# Recognition of a mixed polar and apolar site on ORF2 by a helical minibinder

A surface that mixes apolar patches with charged groups asks a binder to cover the former without leaving the latter buried and unpaired. The site considered here, on the ORF2 protein from Gammaproteobacteria, posed this problem: its strands displayed valines, tyrosines and serines, bordered by basic side chains and a glycine-rich loop. All structures and effects on binding described here came from computation rather than experiment.

Target sequence, possibly one domain of the protein: MTQPVQEPIQATDLNANLMSSKNKQGSKVVNPKTNQLSFGRIPSNNNGIPTGEIYLKLGFIGSGKMRTGAYGARHIWEKHKKDLNIESPEETPEVIANILKEGVDVLVNFEANHDPHRPVVLNTELGRVALSLYVEHGINAYSIVSAYGNKNAVGTVIGQLESPIINTPEN

Starting minibinder, 72 residues: LSSIYAVLELFRELLLYFLKYNPEDLPAFIRFFQQFLEQFAEEDDDDLGFTREDLRFMMNEAIFEVEEEQER

Folding the sequences together gives this model.
């Protein structure tokens, strides 16, 4: 058995139909500011949190009235678009990229977030982005699972967000 | 696992329960439940329509959502 090939999604391809679909949840959305897949990088640190590139996946809008199982770009658009002032689906990646500015704080709440690690990137001007650690092709990486206009976060500052490392293209 | 979304709803309800009644046990509960679900979400189970990693992201979003709700 093999996993589906995950093709990159351009921000300009995001529309109402794609956002409400269930397929291609693991597909990465291209960062429109850089035309790269990474939205940033978790720094090397002394807290045991792996360094790694940050990716936005299409994710899932959620099932039923409670939107159970939501995550990623589809979730952020559906539930948090008003909170983040996102006016159309295709703007979602750029709004997220604006929060993920080089130099903003990366926080981990060690009391509640031991495994998997769930860092939060806090931009005190724009909001915060919630991350989930995973392994991709043997390398630690982070998936953007949600984002909020709320500028509060609890946790230990483990470092500051870094700009993406230029990666060899992988589709 | 046609009822995986019902299990994720249960996960959310138990998060709220532990936050209200046993907040000191919440980290252990989260670790246990994540390990529990990962045992049932095998890599070669094509019937789910999503991967084990997707499930992890769904669970972590649920944790963040409960935390956000408690801050309100």
């Amino acid at each position: 058995m093999t996993q589906p090939v995950q093709e990159p999604i351009q921000a300009t391809d995001l529309n109402a139909n794609l956002m409400s679909s269930k397929n291609k949840q693991g597909s990465k959305v291209v960062n429109p500011k850089t035309n790269q897949l990474s939205f940033g990088r978790i720094p090397s640190n002394n807290n045991g949190i792996p360094t790694g590139e940050i990716y936005l996946k299409l994710g899932f809008i959620g099932s039923g009235k409670m939107r159970t199982g939501a995550y990623g770009a589809r979730h952020i658009w559906e539930k948090h678009k008003k909170d983040l002032n996102i006016e159309s689906p295709e703007e979602t990646p750029e709004v997220i990229a604006n929060i993920l500015k080089e130099g903003v704080d990366v926080l981990v709440n060690f009391e509640a977030n031991h495994d998997p690690h769930r860092p939060v990137v806090l931009n005190t001007e724009l909001g915060r982005v919630a991350l989930s650690l995973y392994v991709e092709h043997g390398i630690n990486a982070y998936s953007i699972v949600s984002a909020y206009g709320n500028k509060n976060a609890v946790g230990t500052v483990i470092g500051q967000l870094e700009s993406p490392i230029i990666n060899t293209p992988e589709n | 696992l046609s009822s995986i979304y019902a299990v994720l709803e249960l996960f959310r309800e138990l998060l709220l329960y532990f936050l209200k009644y046993n907040p000191e046990d919440l980290p252990a509960f989260i670790r246990f439940f994540q390990q529990f679900l990962e045992q049932f979400a095998e890599e070669d189970d094509d019937d789910l329509g999503f991967t084990r990693e997707d499930l992890r992201f769904m669970m972590n979003e649920a944790i963040f959502e409960v935390e956000e709700e408690q801050e309100r």

The starting binder engaged the site mainly through helix 3. Its F57 and F64 lay on the target's strands, while its E65 and E67 formed salt bridges with target K79 and R118, respectively. Helix 1 met the glycine-rich loop. Each candidate was derived from, and compared with, the best design at that point, called the template.

## 1. E68->V

The mutation E68->V, in helix 3, was predicted to improve binding greatly. Both the glutamate and the valine rested against target Y148, so a plausible explanation was that a compact hydrocarbon suited the aromatic ring better than a carboxylate, which is costly to strip of water.

Contacts also shifted farther away and may have contributed. Binder F50 and D54 reached target F60, and D54 gained a hydrogen bond to target Q25, whereas binder Y5, F57 and E61 lost touch with target F60, K57 and A70, respectively. This candidate became the template.

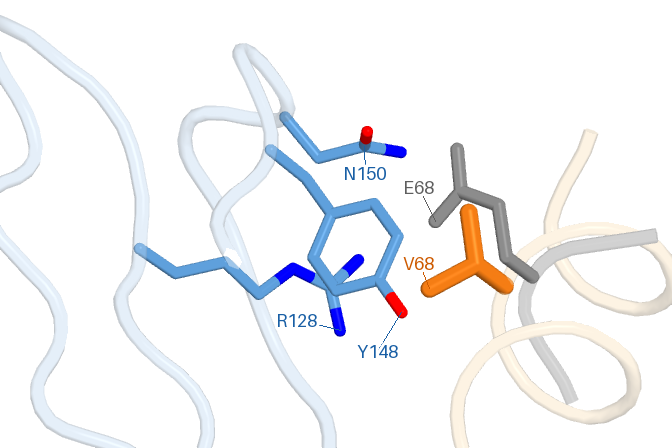
E68->V near target R128, Y148 and N150, with the old side chain in gray, the new one in orange and the target residues in blue. In every panel, a dashed line is a polar contact in that particular model; the description keeps to bonds found in a majority of the models.

## 2. M58->A

Shortening a helix 3 side chain with M58->A was predicted to be neutral. The methionine had touched target F60 and G69, whereas alanine reached only G69. Its contact with the phenylalanine therefore seemed to add little, and the template was retained.

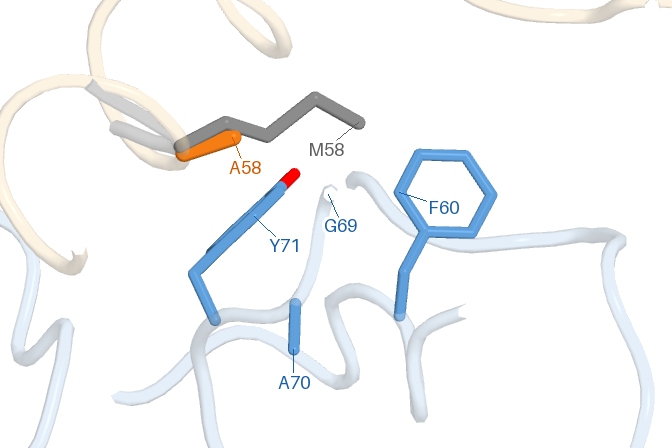
M58->A beside target F60, G69, A70 and Y71.

## 3. L8->F + F50->M

The candidate carrying L8->F + F50->M was expected to be a stronger binder. In helix 1, L8 had lain against target T68, and the phenylalanine lay against G69 instead. Glycine leaves its backbone accessible, which can suit a flat ring. At binder loop position 50, the more flexible methionine preserved the contact with target F60. Binder I30 also came to rest on target H114.

Neither mutation was tested alone, so the gain could not be assigned to either. Both were carried into the new template.

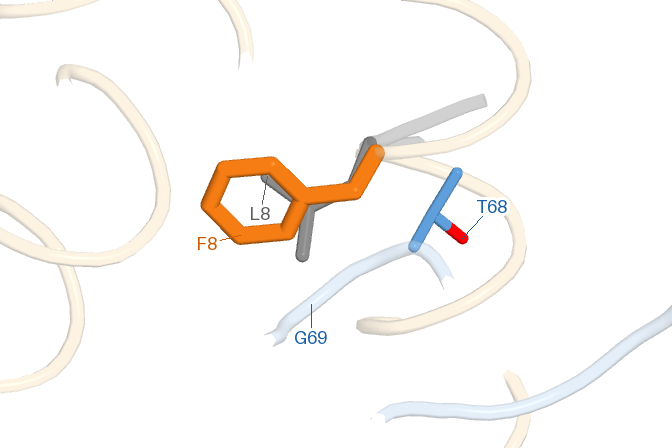
L8->F beside target T68 and G69.

## 4. E53->Q

E53->Q was predicted to leave binding essentially unchanged. This helix 3 glutamate had only grazed target K57, Y134 and V135, and the glutamine settled against Y134. Despite the nearby lysine, the negative charge appeared to be dispensable. The mutation was not kept.

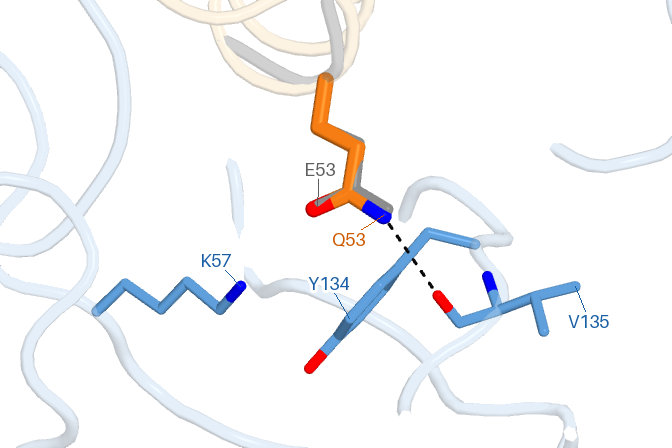
E53->Q with target K57, Y134 and V135.

## 5. A62->D

A62->D was predicted to be strongly deleterious. The alanine, in helix 3, had made no persistent contact with the target, and the mutant could not be placed reliably on the site, so contacts offered no explanation. Aspartate favors helices much less than alanine does and is poorly tolerated in sheltered positions, so it may have disturbed the binder's own fold. The template kept A62.

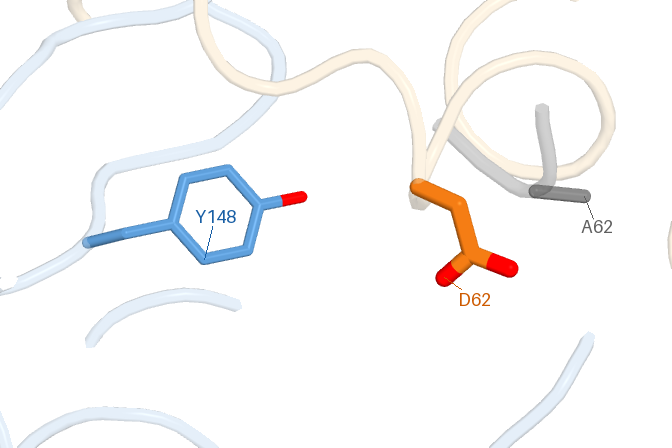
A62->D near target Y148, with the candidate superimposed on the template's pose.

## 6. L1->M

At the binder's N-terminus, L1->M was predicted to have no appreciable effect on binding. Neither side chain engaged the target consistently. Far along the chain, binder E65 gained hydrogen bonds to target H80 and Y148, but these brought no evident advantage, and the template stood.

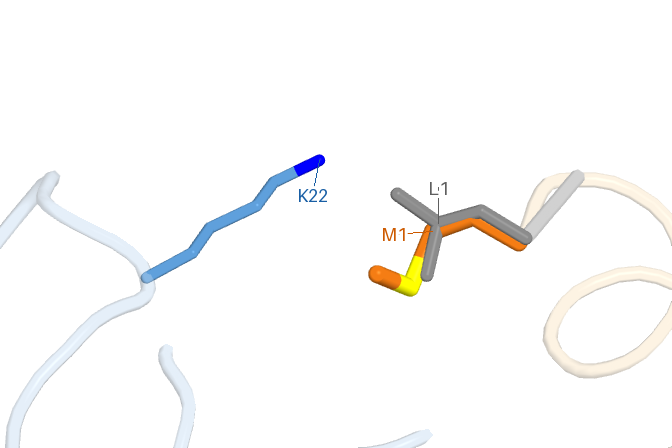
L1->M shown with target K22.

## 7. F57->E

With F57->E in helix 3, the candidate was expected to be neither a stronger nor a weaker binder. The phenylalanine had covered target Y71, S132, Y134, S143 and V145. Glutamate gave up S132 and Y134 but kept the others, adding a salt bridge to target K57 and a hydrogen bond to S143. Binder E65 again formed a hydrogen bond with target H80.

The new polar interactions probably offset the lost aromatic packing, which suggested that this patch could be satisfied by either chemistry. F57 remained in the template.

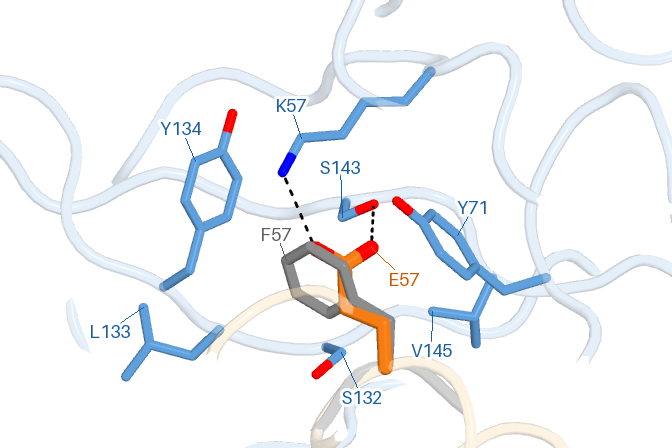
F57->E among target K57, Y71, S132, Y134, S143 and V145.

## 8. M58->A

Made on the template that now held F8 and M50, M58->A was again predicted to be neutral. As before, alanine kept the contact with target G69 and lost that with F60. Binder F8 additionally touched target T68, and the hydrogen bond from binder E65 to target H80 recurred. The long side chain thus seemed unnecessary in either background, but its removal was not adopted.

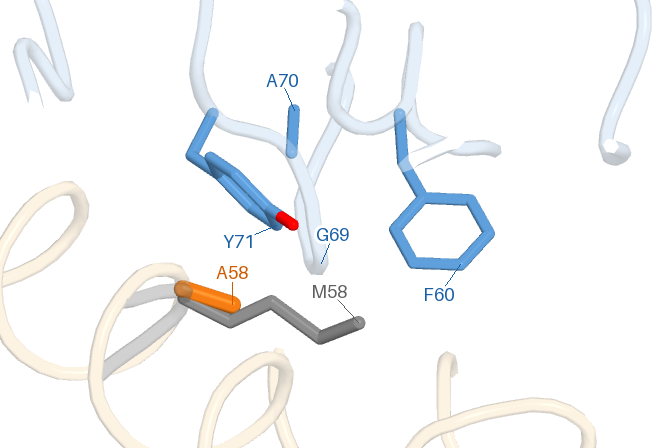
M58->A with target F60, G69, A70 and Y71.

## 9. L1->M + M58->A

The combination L1->M + M58->A was predicted neither to improve nor to impair binding. Binder residue 1 still had no lasting partner, and A58 touched only target G69. Binder F8 and E65 gained the same contacts as in the preceding candidate. Two individually neutral mutations showed no sign of cooperating, and the template was unchanged.

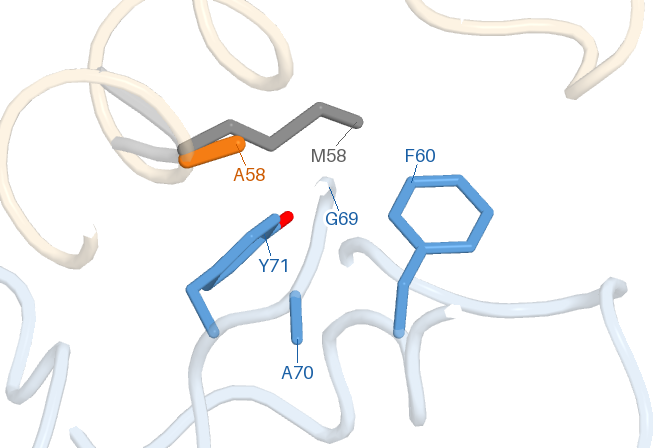
The M58->A mutation of the pair, near target F60, G69, A70 and Y71.

## 10. R31->P

R31->P, in helix 2, was predicted to impair binding. The arginine had leaned on target H114, whereas proline made no sustained contact. Proline also lacks the amide hydrogen needed for helical hydrogen bonding, so the penalty could have reflected the lost contact, a distorted helix or both. The candidate was set aside.

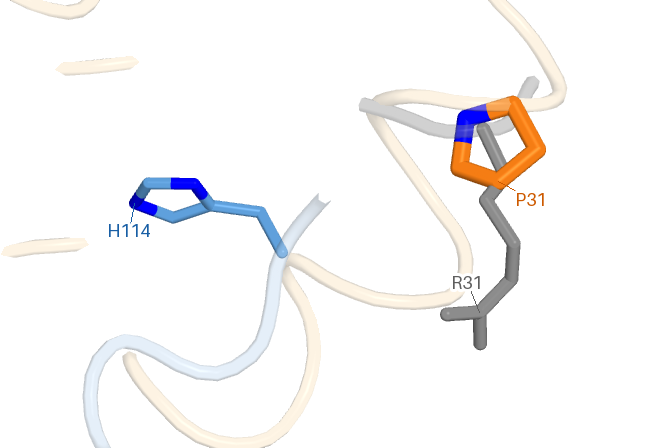
R31->P beside target H114.

## 11. R12->Y + D54->N

A weaker binder was expected from R12->Y + D54->N. In helix 1, tyrosine lay against target M66 as arginine had. In helix 3, asparagine preserved the aspartate's hydrogen bond and packing with target Y71, but lost the hydrogen bond to target Q25 and the packing against Q25 and F60.

The surroundings rearranged as well. Binder Y5, E9 and F57 gained contacts with target F60, M66 and K57, respectively, while binder F8 parted from target G69 and binder M50 from target F60. The loss of the Q25 bond was one possible cause, but the two mutations could not be separated here. Neither was retained.

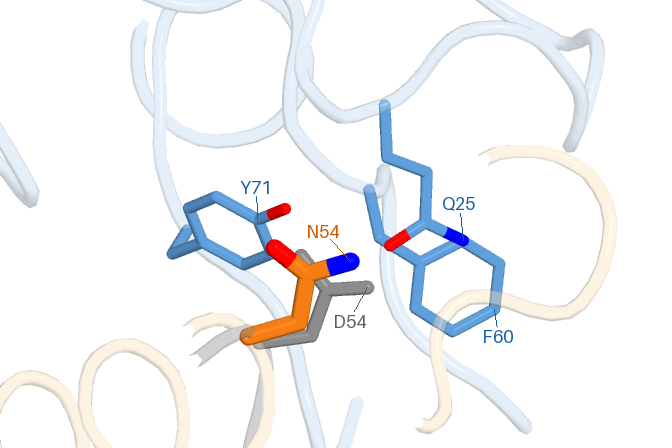
D54->N with target Q25, F60 and Y71.

## 12. E61->P

The mutation E61->P was predicted to impair binding severely. From the middle of helix 3, the glutamate had contacted target A70, Y71, H75 and V145 and formed a hydrogen bond with H75. No dependable binding geometry emerged for the mutant. Proline probably both removed these interactions and disrupted the main binding helix, so the result did not establish a need for glutamate itself. The template kept E61.

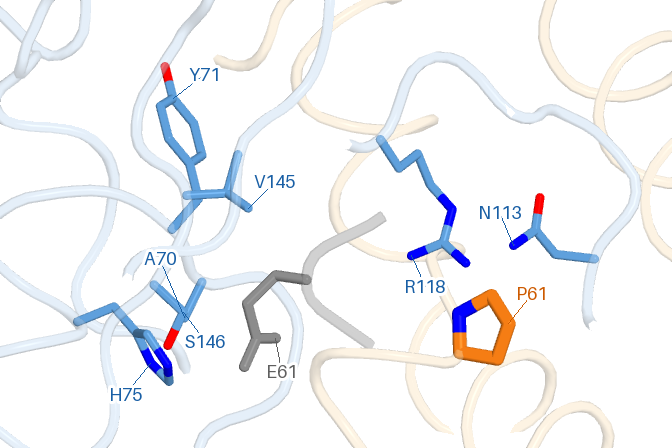
E61->P overlaid on the template's pose, near target A70, Y71, H75 and V145.

## 13. E53->L

A neutral effect was predicted for E53->L. Like glutamine before it, leucine replaced the glutamate's glancing contacts with packing against target Y134. Binder E65 also came against target H75 and formed hydrogen bonds with H75 and H80. Because an acid, an amide and a hydrocarbon fared alike, binder position 53 appeared to be a tolerant edge of the interface. The template was left as it was.

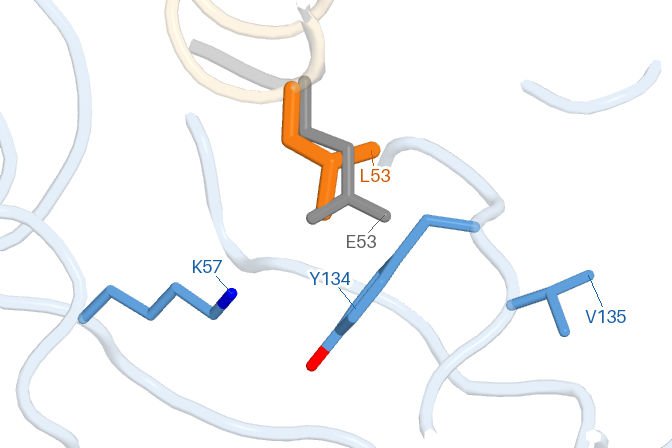
E53->L with target K57, Y134 and V135.

## 14. Y5->H

The Y5->H candidate was expected to bind about as well as the template. In helix 1, tyrosine had lain along target G62, S63 and G69. The smaller histidine lost G62, kept the other two and formed hydrogen bonds with target T68 that involved backbone atoms. Such bonds replace ones made with water, which may explain why no net gain appeared. Y5 was retained.

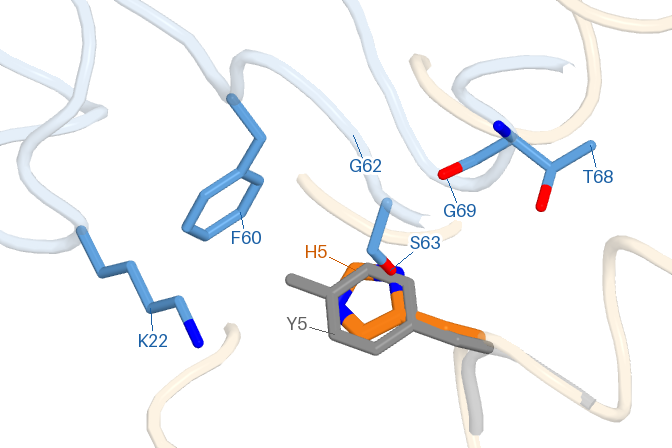
Y5->H near target F60, G62, S63, T68 and G69.

## 15. R12->L

R12->L was predicted to be deleterious. Leucine maintained the helix 1 contact with target M66 and added one with T68, so the contacts did not account for the decline. Both candidates lacking R12 had fared worse while still touching M66, which hinted that the arginine's charge or reach mattered, perhaps within the acidic binder itself. This also cautioned against blaming D54->N alone for the result of candidate 11. The mutation was discarded.

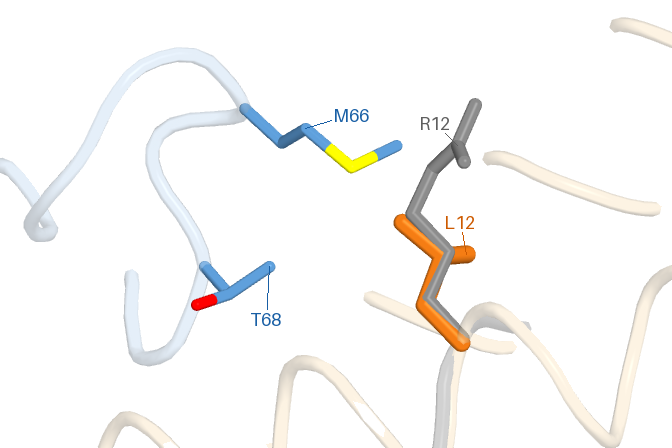
R12->L beside target M66 and T68.

## The resulting design

The best design was candidate 3, which carried E68->V + L8->F + F50->M. It was expected to be a much stronger binder than the starting design, and its interface was modelled with confidence.

Final sequence: LSSIYAVFELFRELLLYFLKYNPEDLPAFIRFFQQFLEQFAEEDDDDLGMTREDLRFMMNEAIFEVEVEQER

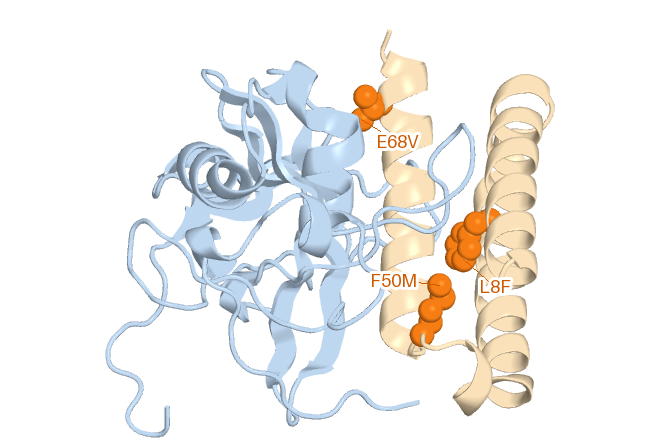
The final complex, with the target in pale blue, the binder in pale orange and the side chains introduced by L8->F, F50->M and E68->V as orange spheres.

## What the target favored in a binder

The predictions favored an intact helix 3 that offered apolar side chains to the target's strands and acidic ones to the surrounding polar groups. The clearest gain came from valine in place of glutamate at binder position 68, against target Y148. Binder F57 and F64 covered the strands around target V145, although glutamate served about equally at position 57, where it found polar partners. Binder D54 formed hydrogen bonds with target Q25 and Y71, binder N60 with target S132, and binder E61 with target H75. Binder E65, E67 and E71 paired with target K79, R118 and R128, respectively; like N60 and F64, they were never varied.

On the flanks, the models favored binder F8 and M50 as a pair, against target G69 and F60, and arginine at binder position 12, beside target M66. Helix 2 supplied contacts with target H114. Binder positions 1, 5, 53 and 58 tolerated the substitutions tried, and added contacts alone did not ensure better predicted binding. The predictions argued against proline at helical positions 31 and 61, aspartate in place of A62 and leucine in place of R12, as well as the combination R12->Y + D54->N.